# Side-chain swaps in an antibody Fv against cytochrome b-c1 complex subunit 6

The target was cytochrome b-c1 complex subunit 6 from Metastrongylidae.

Target sequence: MPPKKDSKPKKESAEGGGDQLQQWRERCADKAADLKNILEECNERVRSRKKTGETCAQEMLDYVKKIDECAVKKAFAELR

Starting Fv, numbered sequentially along each chain: VH: DVKLQESGGGSVKLGGSLKLSCVVSGFTFSGLGESWVRQTPEKRLELVAVIFVTLNMEYYPDNVKGRFTISRDNAENTLYLQMSSLKSEDTALYYCARLDPDDKVMAYWGQGTSVTVSS VL: DIQLTQSPASLAVSLGQRATISCRASQSVIYRGRKLLHWYQHKPGQPPKLLIKYASTLASGVPARFSGSGSGTDFTLNIHPVEEEDTATYYCQHQLQLPFTFGGGTKLEIK

A model of the two together, with the target as the first chain:
């Protein structure tokens, strides 16, 4: 099951100015472009099949992990 | 040293609502899944909600979809589970749990908060 | 959803003997060579505790008398020698796809 079944944005950011980690996540997304492509290919494969139990949970977790590794390092560097 | 502390459990009537909280201390930066897992009276463990903050996404299994909402307050470093239209099968001990950012395994769990749904 | 079937549902073992707990998945839980099957110990009044990750790797602080094996759809948790403190319910869990599901549990008692 793709994670975005509802198509509604999960969270409206009221704390955009104070949430530096989330801002760095957006900037770090480019560093994970290869993993994003793998996730998108998986999502296309799952959507194109008529009967599949396959989901893209692992591709999603790999993508998130890569983003967070970059973003956490950047956010901590700014606190110095 | 990561600590998770649930609160907000209690007794509620069928069809009622309840909001659970989970305060995280010791480690605050994770975009990997933060979740609620419940243990039923039959001792089954069931995932009931996951939030992936980095992707701004939630997941709910079918048996709670539309009734449960997971959310996060980053300023308070607190995870929530809003439960509504409660059924007797929602009676359980509710844990918050988090994936370890290094190995992505669900390794951090709180002590649990008890929810009883009575007629 | 992927179903995890544990056997036996309960098990009584003498101190010092071997406990063997089986977990069978309704489909393979292998992803790019990774065995996405984990084991937890759950004692009343405590949160579940991670014992074995990725089928066979001991979690930090877990005694060597716990071990895991298996691949594909069939996995095993072994406890040898069994000690008093091992009285608990044991669960397997997969993380191949959402929802991550747990086995029905195996209750271990010391006789």
């Amino acid at each position: 099951m793709p994670p975005k079944k509802d198509s509604k944005p999960k969270k409206e950011s009221a704390e955009g100015g104070g949430d530096q980690l989330q801002q760095w996540r957006e900037r770090c997304a480019d560093k994970a472009a290869d993993l994003k492509n793998i996730l998108e290919e998986c999502n296309e494969r799952v959507r194109s099949r008529k009967k599949t139990g396959e989901t893209c949970a692992q591709e999603m977790l790999d993508y998130v992990k890569k983003i967070d590794e970059c973003a956490v390092k950047k956010a901590f560097a700014e606190l110095r | 040293d990561v600590k998770l502390q649930e609160s907000g459990g209690g007794s509620v009537k069928l069809g009622g609502s309840l909001k659970l909280s989970c305060v995280v201390s010791g480690f605050t930066f994770s975009g990997l899944g933060e979740s609620w897992v419940r243990q039923t009276p039959e001792k089954r463990l069931e995932l009931v909600a996951v939030i992936f903050v980095t992707l701004n996404m939630e997941y709910y299994p079918d048996n709670v979809k539309g009734r449960f909402t997971i959310s996060r307050d980053n300023a308070e470093n607190t995870l929530y589970l809003q439960m509504s239209s409660l059924k007797s099968e929602d009676t359980a001990l509710y844990y918050c749990a988090r994936l370890d950012p290094d190995d992505k395994v669900m390794a951090y769990w709180g002590q649990g908060t008890s929810v009883t749904v009575s007629s | 959803d992927i179903q995890l079937t544990q056997s036996p549902a309960s098990l009584a073992v003498s101190l010092g003997q071997r406990a063997t707990i089986s977990c069978r998945a309704s489909q393979s839980v292998i992803y790019r060579g990774r065995k996405l099957l984990h084991w937890y110990q759950h004692k009343p009044g405590q949160p579940p505790k991670l014992l074995i990750k990725y089928a066979s790797t001991l979690a930090s602080g877990v005694p060597a008398r716990f071990s895991g094996s298996g691949s594909g759809t069939d996995f095993t948790l072994n406890i040898h020698p069994v000690e008093e403190e091992d009285t608990a319910t044991y669960y397997c869990q997969h993380q191949l796809q959402l929802p991550f599901t747990f086995g029905g549990g195996t209750k271990l008692e010391i006789k």

Every structure and effect reported here came from computational prediction, and none was measured.

## CDR-H2 and the target's helical surface

VH Phe52Ile was predicted to weaken binding greatly. The phenylalanine had rested against Met60 and Leu61 on a target helix, and with isoleucine there the Fv could not be placed reliably on the target. That left no new contacts to inspect. Since both side chains are hydrophobic, a reasonable inference is that this patch needed the reach or flat face of the ring. The starting design remained the running best.

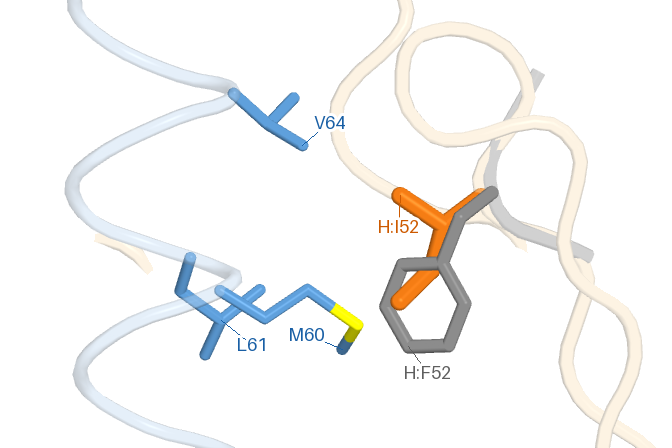
VH Phe52Ile overlaid on the earlier pose, with the old side chain in gray, the new one in orange, and target Met60, Leu61 and Val64 in blue. Only one of the repeated predictions is pictured each time, with dashes for its possible hydrogen bonds; the text counts only contacts that most of the models share.

With VH Leu55Asp in place, the Fv was expected to bind about as before. The leucine had covered target Met60, Tyr63 and Val64, whereas the aspartate formed a salt bridge with target Lys36 in a shifted pose. VH Thr54 lost its hydrogen bonds to target Arg25 and Asp68, while VH Ser30 bonded to that Asp68 and VH Val53 made a backbone hydrogen bond with target Gln22. The new contacts may have offset the old ones, and the swap was not kept.

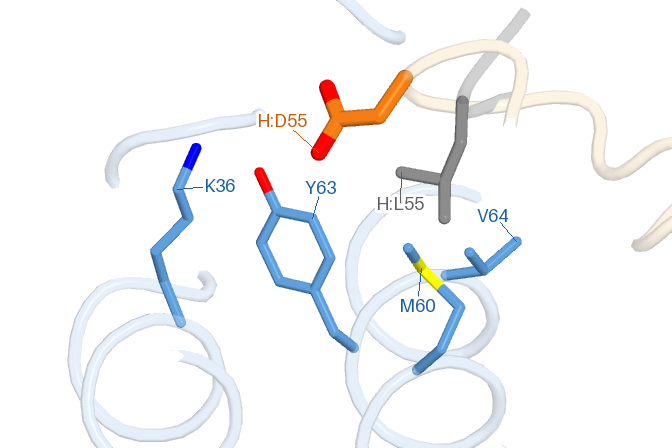
VH Leu55Asp with target Lys36, Met60, Tyr63 and Val64.

## The light-chain loops

Within CDR-L1, the VL Leu36Val swap increased predicted affinity. Both side chains lay against target Gln58, so the contacts alone did not explain the gain. Possibly the shorter, beta-branched valine fitted more comfortably beside the glutamine. This variant became the running best, and VL Val36 was carried forward.

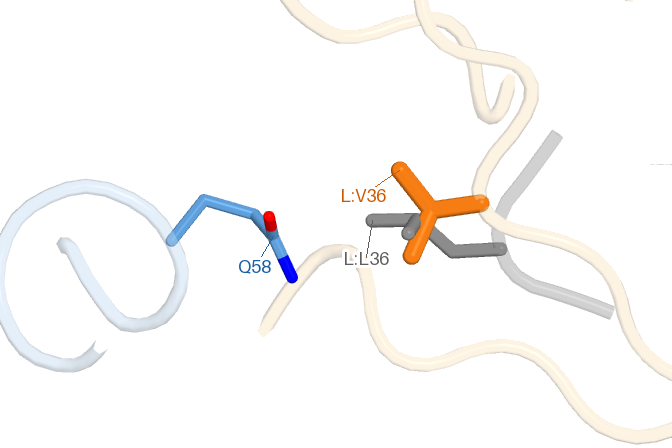
VL Leu36Val beside target Gln58.

VL Gln97Asn, applied to that design, yielded a binder modelled as roughly equivalent to the running best. This CDR-L3 glutamine had hydrogen-bonded to the backbone of target Gly53 and leaned on Thr55 in the same loop. Asparagine instead leaned on target Glu54 and bonded to the backbone of target Thr55. The shorter amide apparently found a comparable hold on the loop, and glutamine was retained.

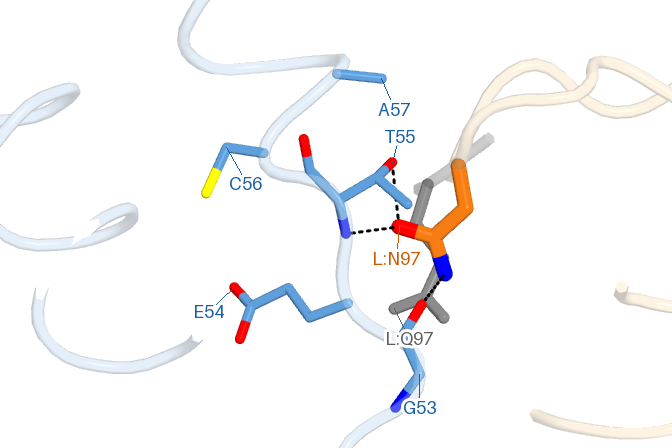
VL Gln97Asn with the target stretch from Gly53 to Ala57.

Computed affinity after VL Tyr31Glu fell far below that of the running best. The CDR-L1 tyrosine had lain across target Gln58 and Glu59, hydrogen-bonding to the latter, and the variant had no dependable bound arrangement. Glutamate removed the ring and its hydroxyl donor, and would have brought a negative charge toward target Glu59. Lost packing and repulsion could both have contributed. The swap was dropped.

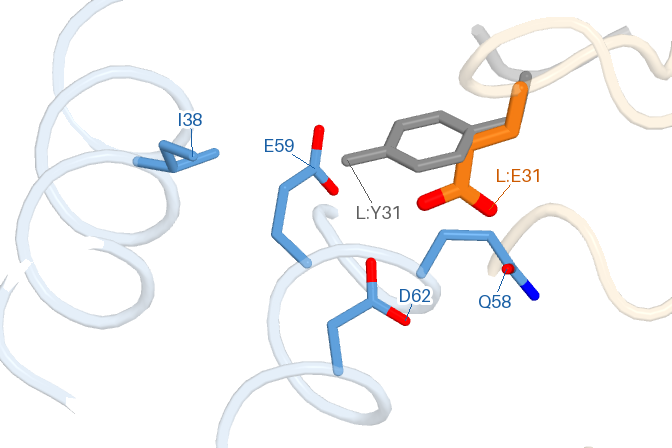
VL Tyr31Glu overlaid on the earlier pose, with target Ile38, Gln58, Glu59 and Asp62.

## CDR-H1 and its neighbouring loops

For the variant combining VH Leu32Ile and VH Val53Pro, predicted binding improved. In CDR-H1, leucine had contacted target Leu61, Val64 and Lys65, while isoleucine sat against target Val64 and Asp68. In CDR-H2, valine had only grazed target Arg25, and proline was similarly peripheral, near target Gln22 and Arg25. Nearby, VH Ser30 gained a hydrogen bond to target Arg25, and VH Gly31 lost its backbone bond with target Asp68.

Isoleucine may have fitted the helix better, or proline may have stiffened its loop, but neither swap was tested alone. Both went into the running best.

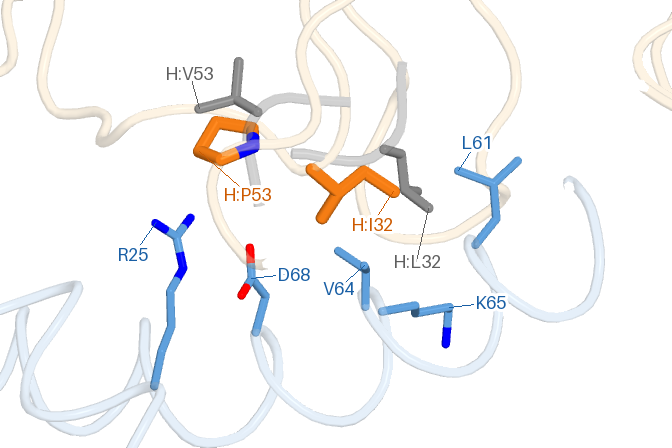
VH Leu32Ile and VH Val53Pro with target Arg25, Leu61, Val64, Lys65 and Asp68.

VH Pro101Val together with VH Lys104Arg had no appreciable effect on computed binding. In CDR-H3, the proline had scarcely reached target Lys65, whereas valine made a backbone hydrogen bond with it and touched target Asp68. Arginine preserved the lysine's packing against target Leu61 and Lys65 and its salt bridge to target Asp62, but put its positive charge close to that Lys65. Added contact and repulsion may have cancelled, and neither swap was kept.

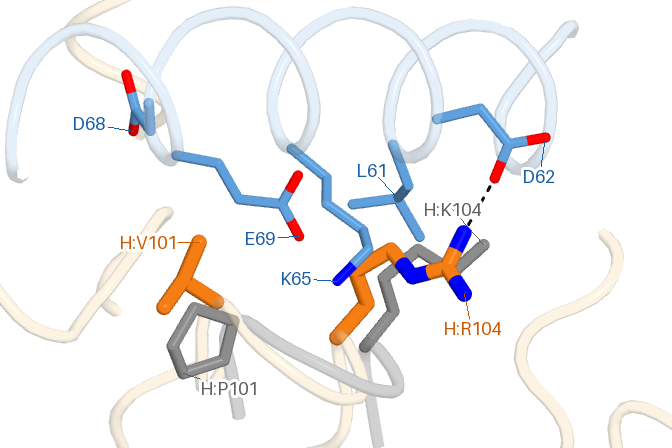
VH Pro101Val and VH Lys104Arg with target Leu61, Asp62, Lys65, Asp68 and Glu69.

Once VH Ile32Lys was introduced, the Fv was predicted to bind much more loosely. The isoleucine's packing against target Val64 and Asp68 gave way to a glancing contact with the aspartate, with no salt bridge despite the opposite charges. VH Ser30 also lost its bond to target Arg25. The likely lesson is that this position needed compact nonpolar bulk against the helix, so isoleucine stayed.

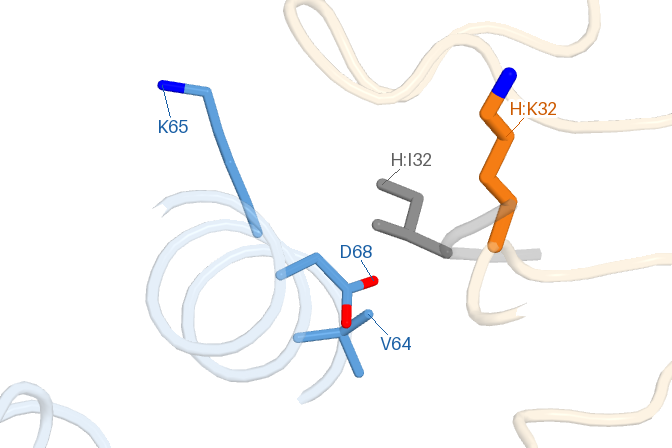
VH Ile32Lys with target Val64, Lys65 and Asp68.

In the same loop, VH Ser30Gly left modelled affinity essentially unaltered. Serine had hydrogen-bonded to target Arg25, while glycine only brushed target Leu21 and Arg25. That bond therefore seemed to be worth little, as often happens when water can satisfy both partners equally well. The running best kept its serine.

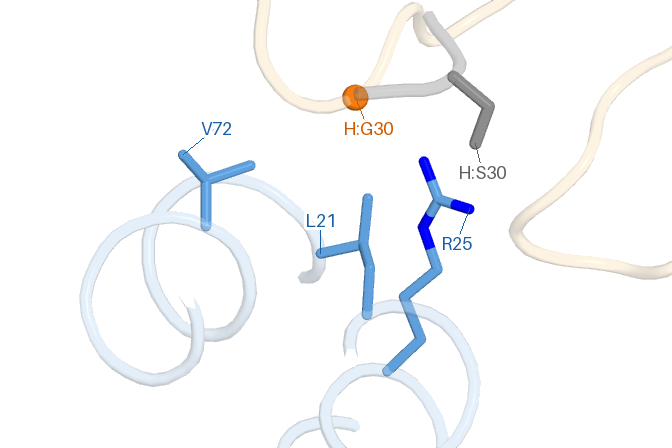
VH Ser30Gly with target Leu21, Arg25 and Val72.

## CDR-L3 and the helix from target Met60 to Lys65

VL Leu98Tyr yielded what was predicted to be a looser binder. Leucine had nestled against target Thr55 and shared a backbone hydrogen bond with it. Tyrosine lost that bond and made only marginal contact with target Thr55 and Ala57, although VL Phe100 now reached the alanine. The larger ring probably kept CDR-L3 from settling against the target loop, and the swap was set aside.

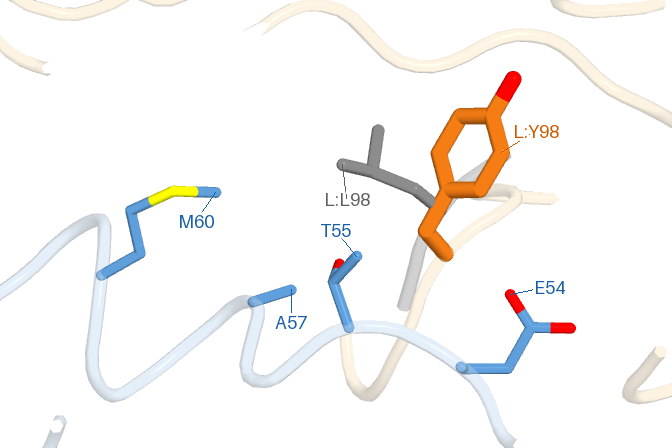
VL Leu98Tyr with target Glu54, Thr55, Ala57 and Met60.

Expected affinity following VH Leu55Phe plus VL Leu98Ala dropped sharply relative to the running best. The contacts offered little explanation: phenylalanine still covered target Met60, Tyr63 and Val64, and alanine kept both the packing and the backbone bond at target Thr55. VH Ser30 lost its bond to target Arg25, but that loss had been tolerated before. The ring may have been too bulky or the alanine too small, and this variant could not separate the two. Both leucines stayed.

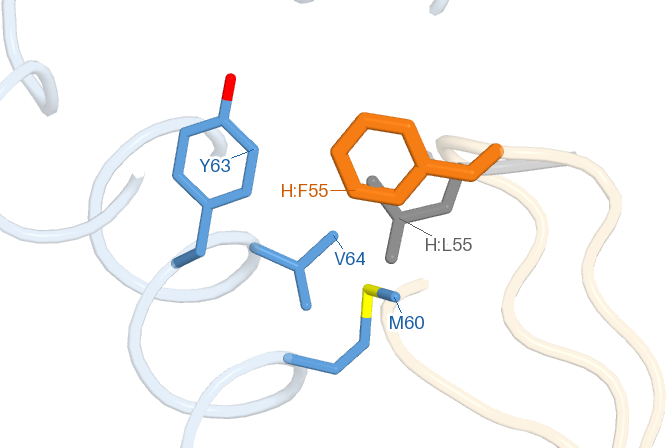
VH Leu55Phe with target Met60, Tyr63 and Val64.

For the VH Lys104Trp variant, modelled binding deteriorated. Tryptophan lay against target Leu61, Asp62 and Lys65, the same residues the lysine had reached, but could not form the salt bridge to the aspartate. The earlier arginine variant had kept that bridge and held level, which suggested that positive charge mattered more here than extra surface. Lysine was retained.

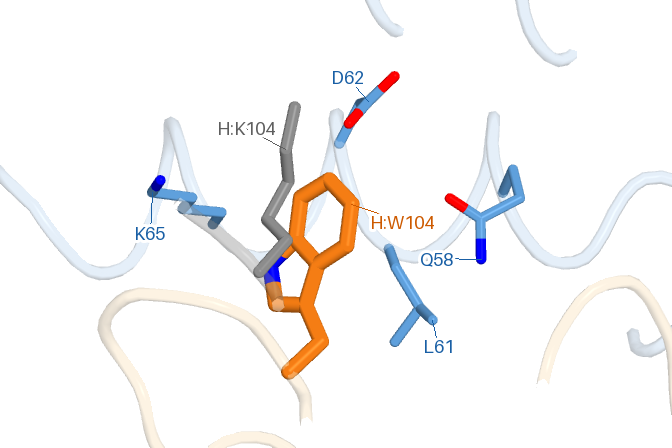
VH Lys104Trp with target Gln58, Leu61, Asp62 and Lys65.

VH Leu55Ile improved predicted binding. Its partners were still target Met60, Tyr63 and Val64, so no new contact accounted for the difference. Isoleucine has about the same volume as leucine but branches closer to the backbone, which may have matched this hydrophobic patch more closely or steadied CDR-H2. The variant became the running best.

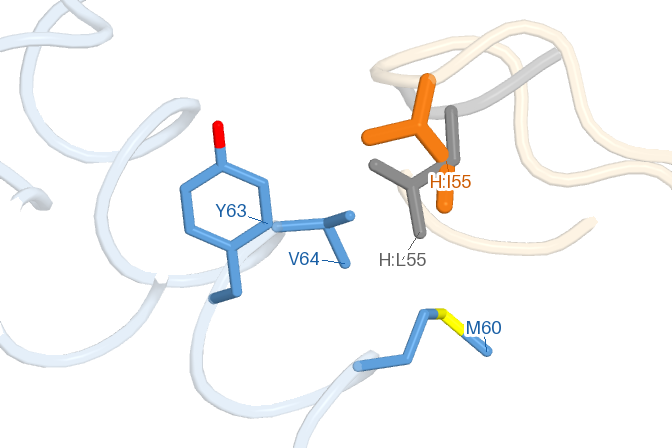
VH Leu55Ile with target Met60, Tyr63 and Val64.

## The heavy-chain loops around target Arg25, Lys65 and Asp68

With VH Thr54Gln and VH Asp102Lys together, the Fv was expected to bind more loosely. Threonine had hydrogen-bonded to both target Arg25 and Asp68. Glutamine kept the bond to the aspartate and the packing on target Arg25, Val64 and Ile67, but no longer bonded to the arginine, and neither did VH Ser30. In CDR-H3, a faint contact between VH Asp102 and target Lys65 became a backbone hydrogen bond. This variant alone could not show which swap was costly, and neither was kept.

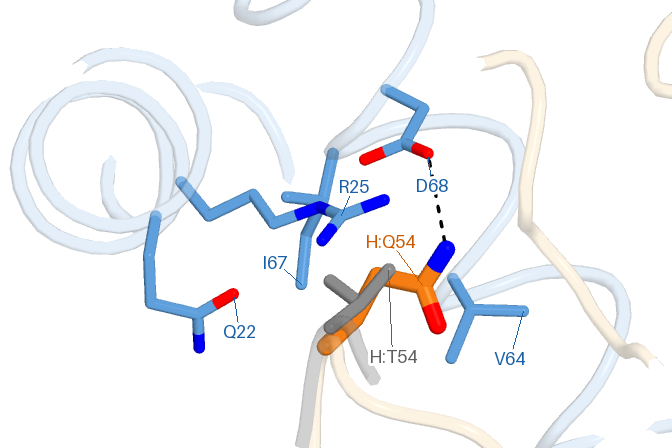
VH Thr54Gln with target Gln22, Arg25, Val64, Ile67 and Asp68.

Within CDR-H1, VH Gly26Trp decreased computed affinity. Neither residue made a consistent contact with the target, so the effect was presumably indirect. VH Ser30 lost its hydrogen bonding to target Arg25 and VH Pro53 its backbone bond with target Gln22, although VH Phe29, Met57 and Leu99 gained some packing. Glycine allows backbone angles that other residues resist, and replacing it may have distorted the loop. The glycine stayed.

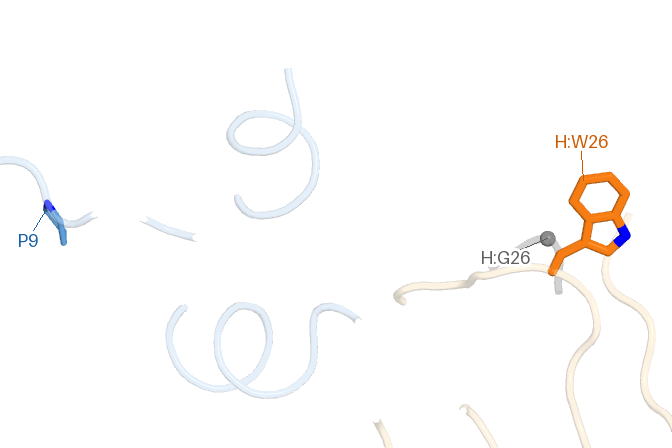
VH Gly26Trp with target Pro9.

VH Thr54Gln, this time paired with VH Met57Tyr, gave a binder predicted to be about equal to the running best. Glutamine again bonded to target Asp68 while giving up the threonine's bond to target Arg25. Tyrosine settled on target Met60, where the methionine had made no lasting contact in the running best, and VH Ser30 again lost its bonding to the target arginine. Either glutamine was nearly harmless or the tyrosine made up for it. The pair was not adopted.

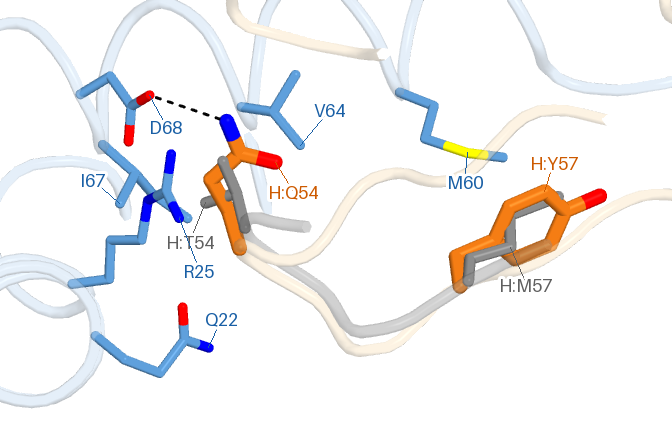
VH Thr54Gln and VH Met57Tyr with target Gln22, Arg25, Met60, Val64, Ile67 and Asp68.

Predicted affinity following VH Asp102Lys alone decreased against the running best. Aspartate had only skimmed target Lys65, and lysine gained a backbone hydrogen bond with it. Losses elsewhere included VH Phe29's packing on target Leu21 and VL Arg34's hydrogen bond to target Gln58. Reversing the charge beside a target lysine plausibly turned a loose attraction into repulsion. This swap could thus have accounted for the earlier decline when it was paired with VH Thr54Gln. Aspartate was retained.

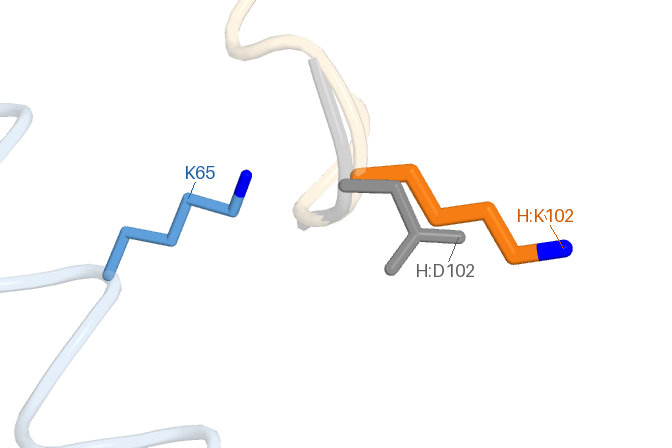
VH Asp102Lys beside target Lys65.

## The interface as a whole

The best design overall carried VH Leu32Ile, VH Val53Pro, VH Leu55Ile and VL Leu36Val. It was predicted to bind far better than the starting Fv, and its interface was modelled with confidence.

Final Fv: VH: DVKLQESGGGSVKLGGSLKLSCVVSGFTFSGIGESWVRQTPEKRLELVAVIFPTINMEYYPDNVKGRFTISRDNAENTLYLQMSSLKSEDTALYYCARLDPDDKVMAYWGQGTSVTVSS VL: DIQLTQSPASLAVSLGQRATISCRASQSVIYRGRKVLHWYQHKPGQPPKLLIKYASTLASGVPARFSGSGSGTDFTLNIHPVEEEDTATYYCQHQLQLPFTFGGGTKLEIK

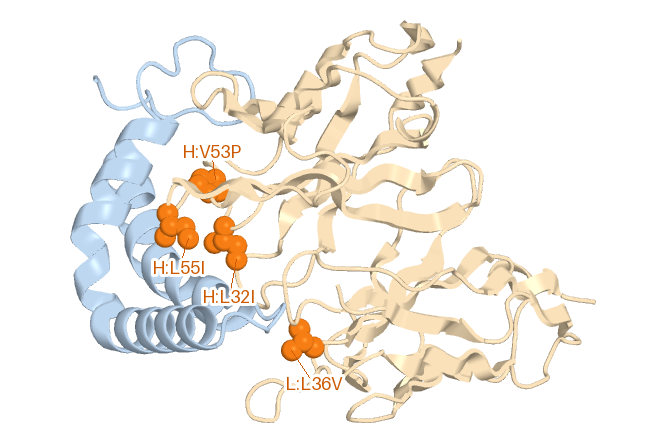
The whole final complex, with the target in pale blue, the Fv in pale orange, and side chains that differ from the start as orange spheres.

The predictions favored closely fitted nonpolar side chains over the target's helical patch of Met60, Leu61, Tyr63 and Val64. That meant an aromatic ring at VH 52, isoleucine at VH 55, and an aliphatic residue at VH 32, where isoleucine did best in company with VH Pro53. In the final model VH Phe29 also covered target Leu21, Ala75, Phe76 and Leu79, though it was never varied.

Around that core, they favored complementary charge: a positive residue at VH 104 for target Asp62, which also paired with VL Arg34, and aspartate over lysine at VH 102 near target Lys65. VH Thr54 supplied hydrogen bonds to target Arg25 and Asp68. On the light chain, the preferred residues were VL Tyr31 against target Gln58 and Glu59, the compact VL Val36 against target Gln58, and VL Leu98 at target Thr55. VH 30 tolerated glycine and VL 97 tolerated asparagine.

The predictions argued against trading away the rings at VH 52 and VL 31, putting lysine at VH 32 or VH 102, giving up the salt bridge at VH 104, and placing large aromatics at VL 98 or VH 26. Combining phenylalanine at VH 55 with alanine at VL 98 was also strongly disfavored. Every predicted gain came from a modest change of shape in side chains that were already nonpolar.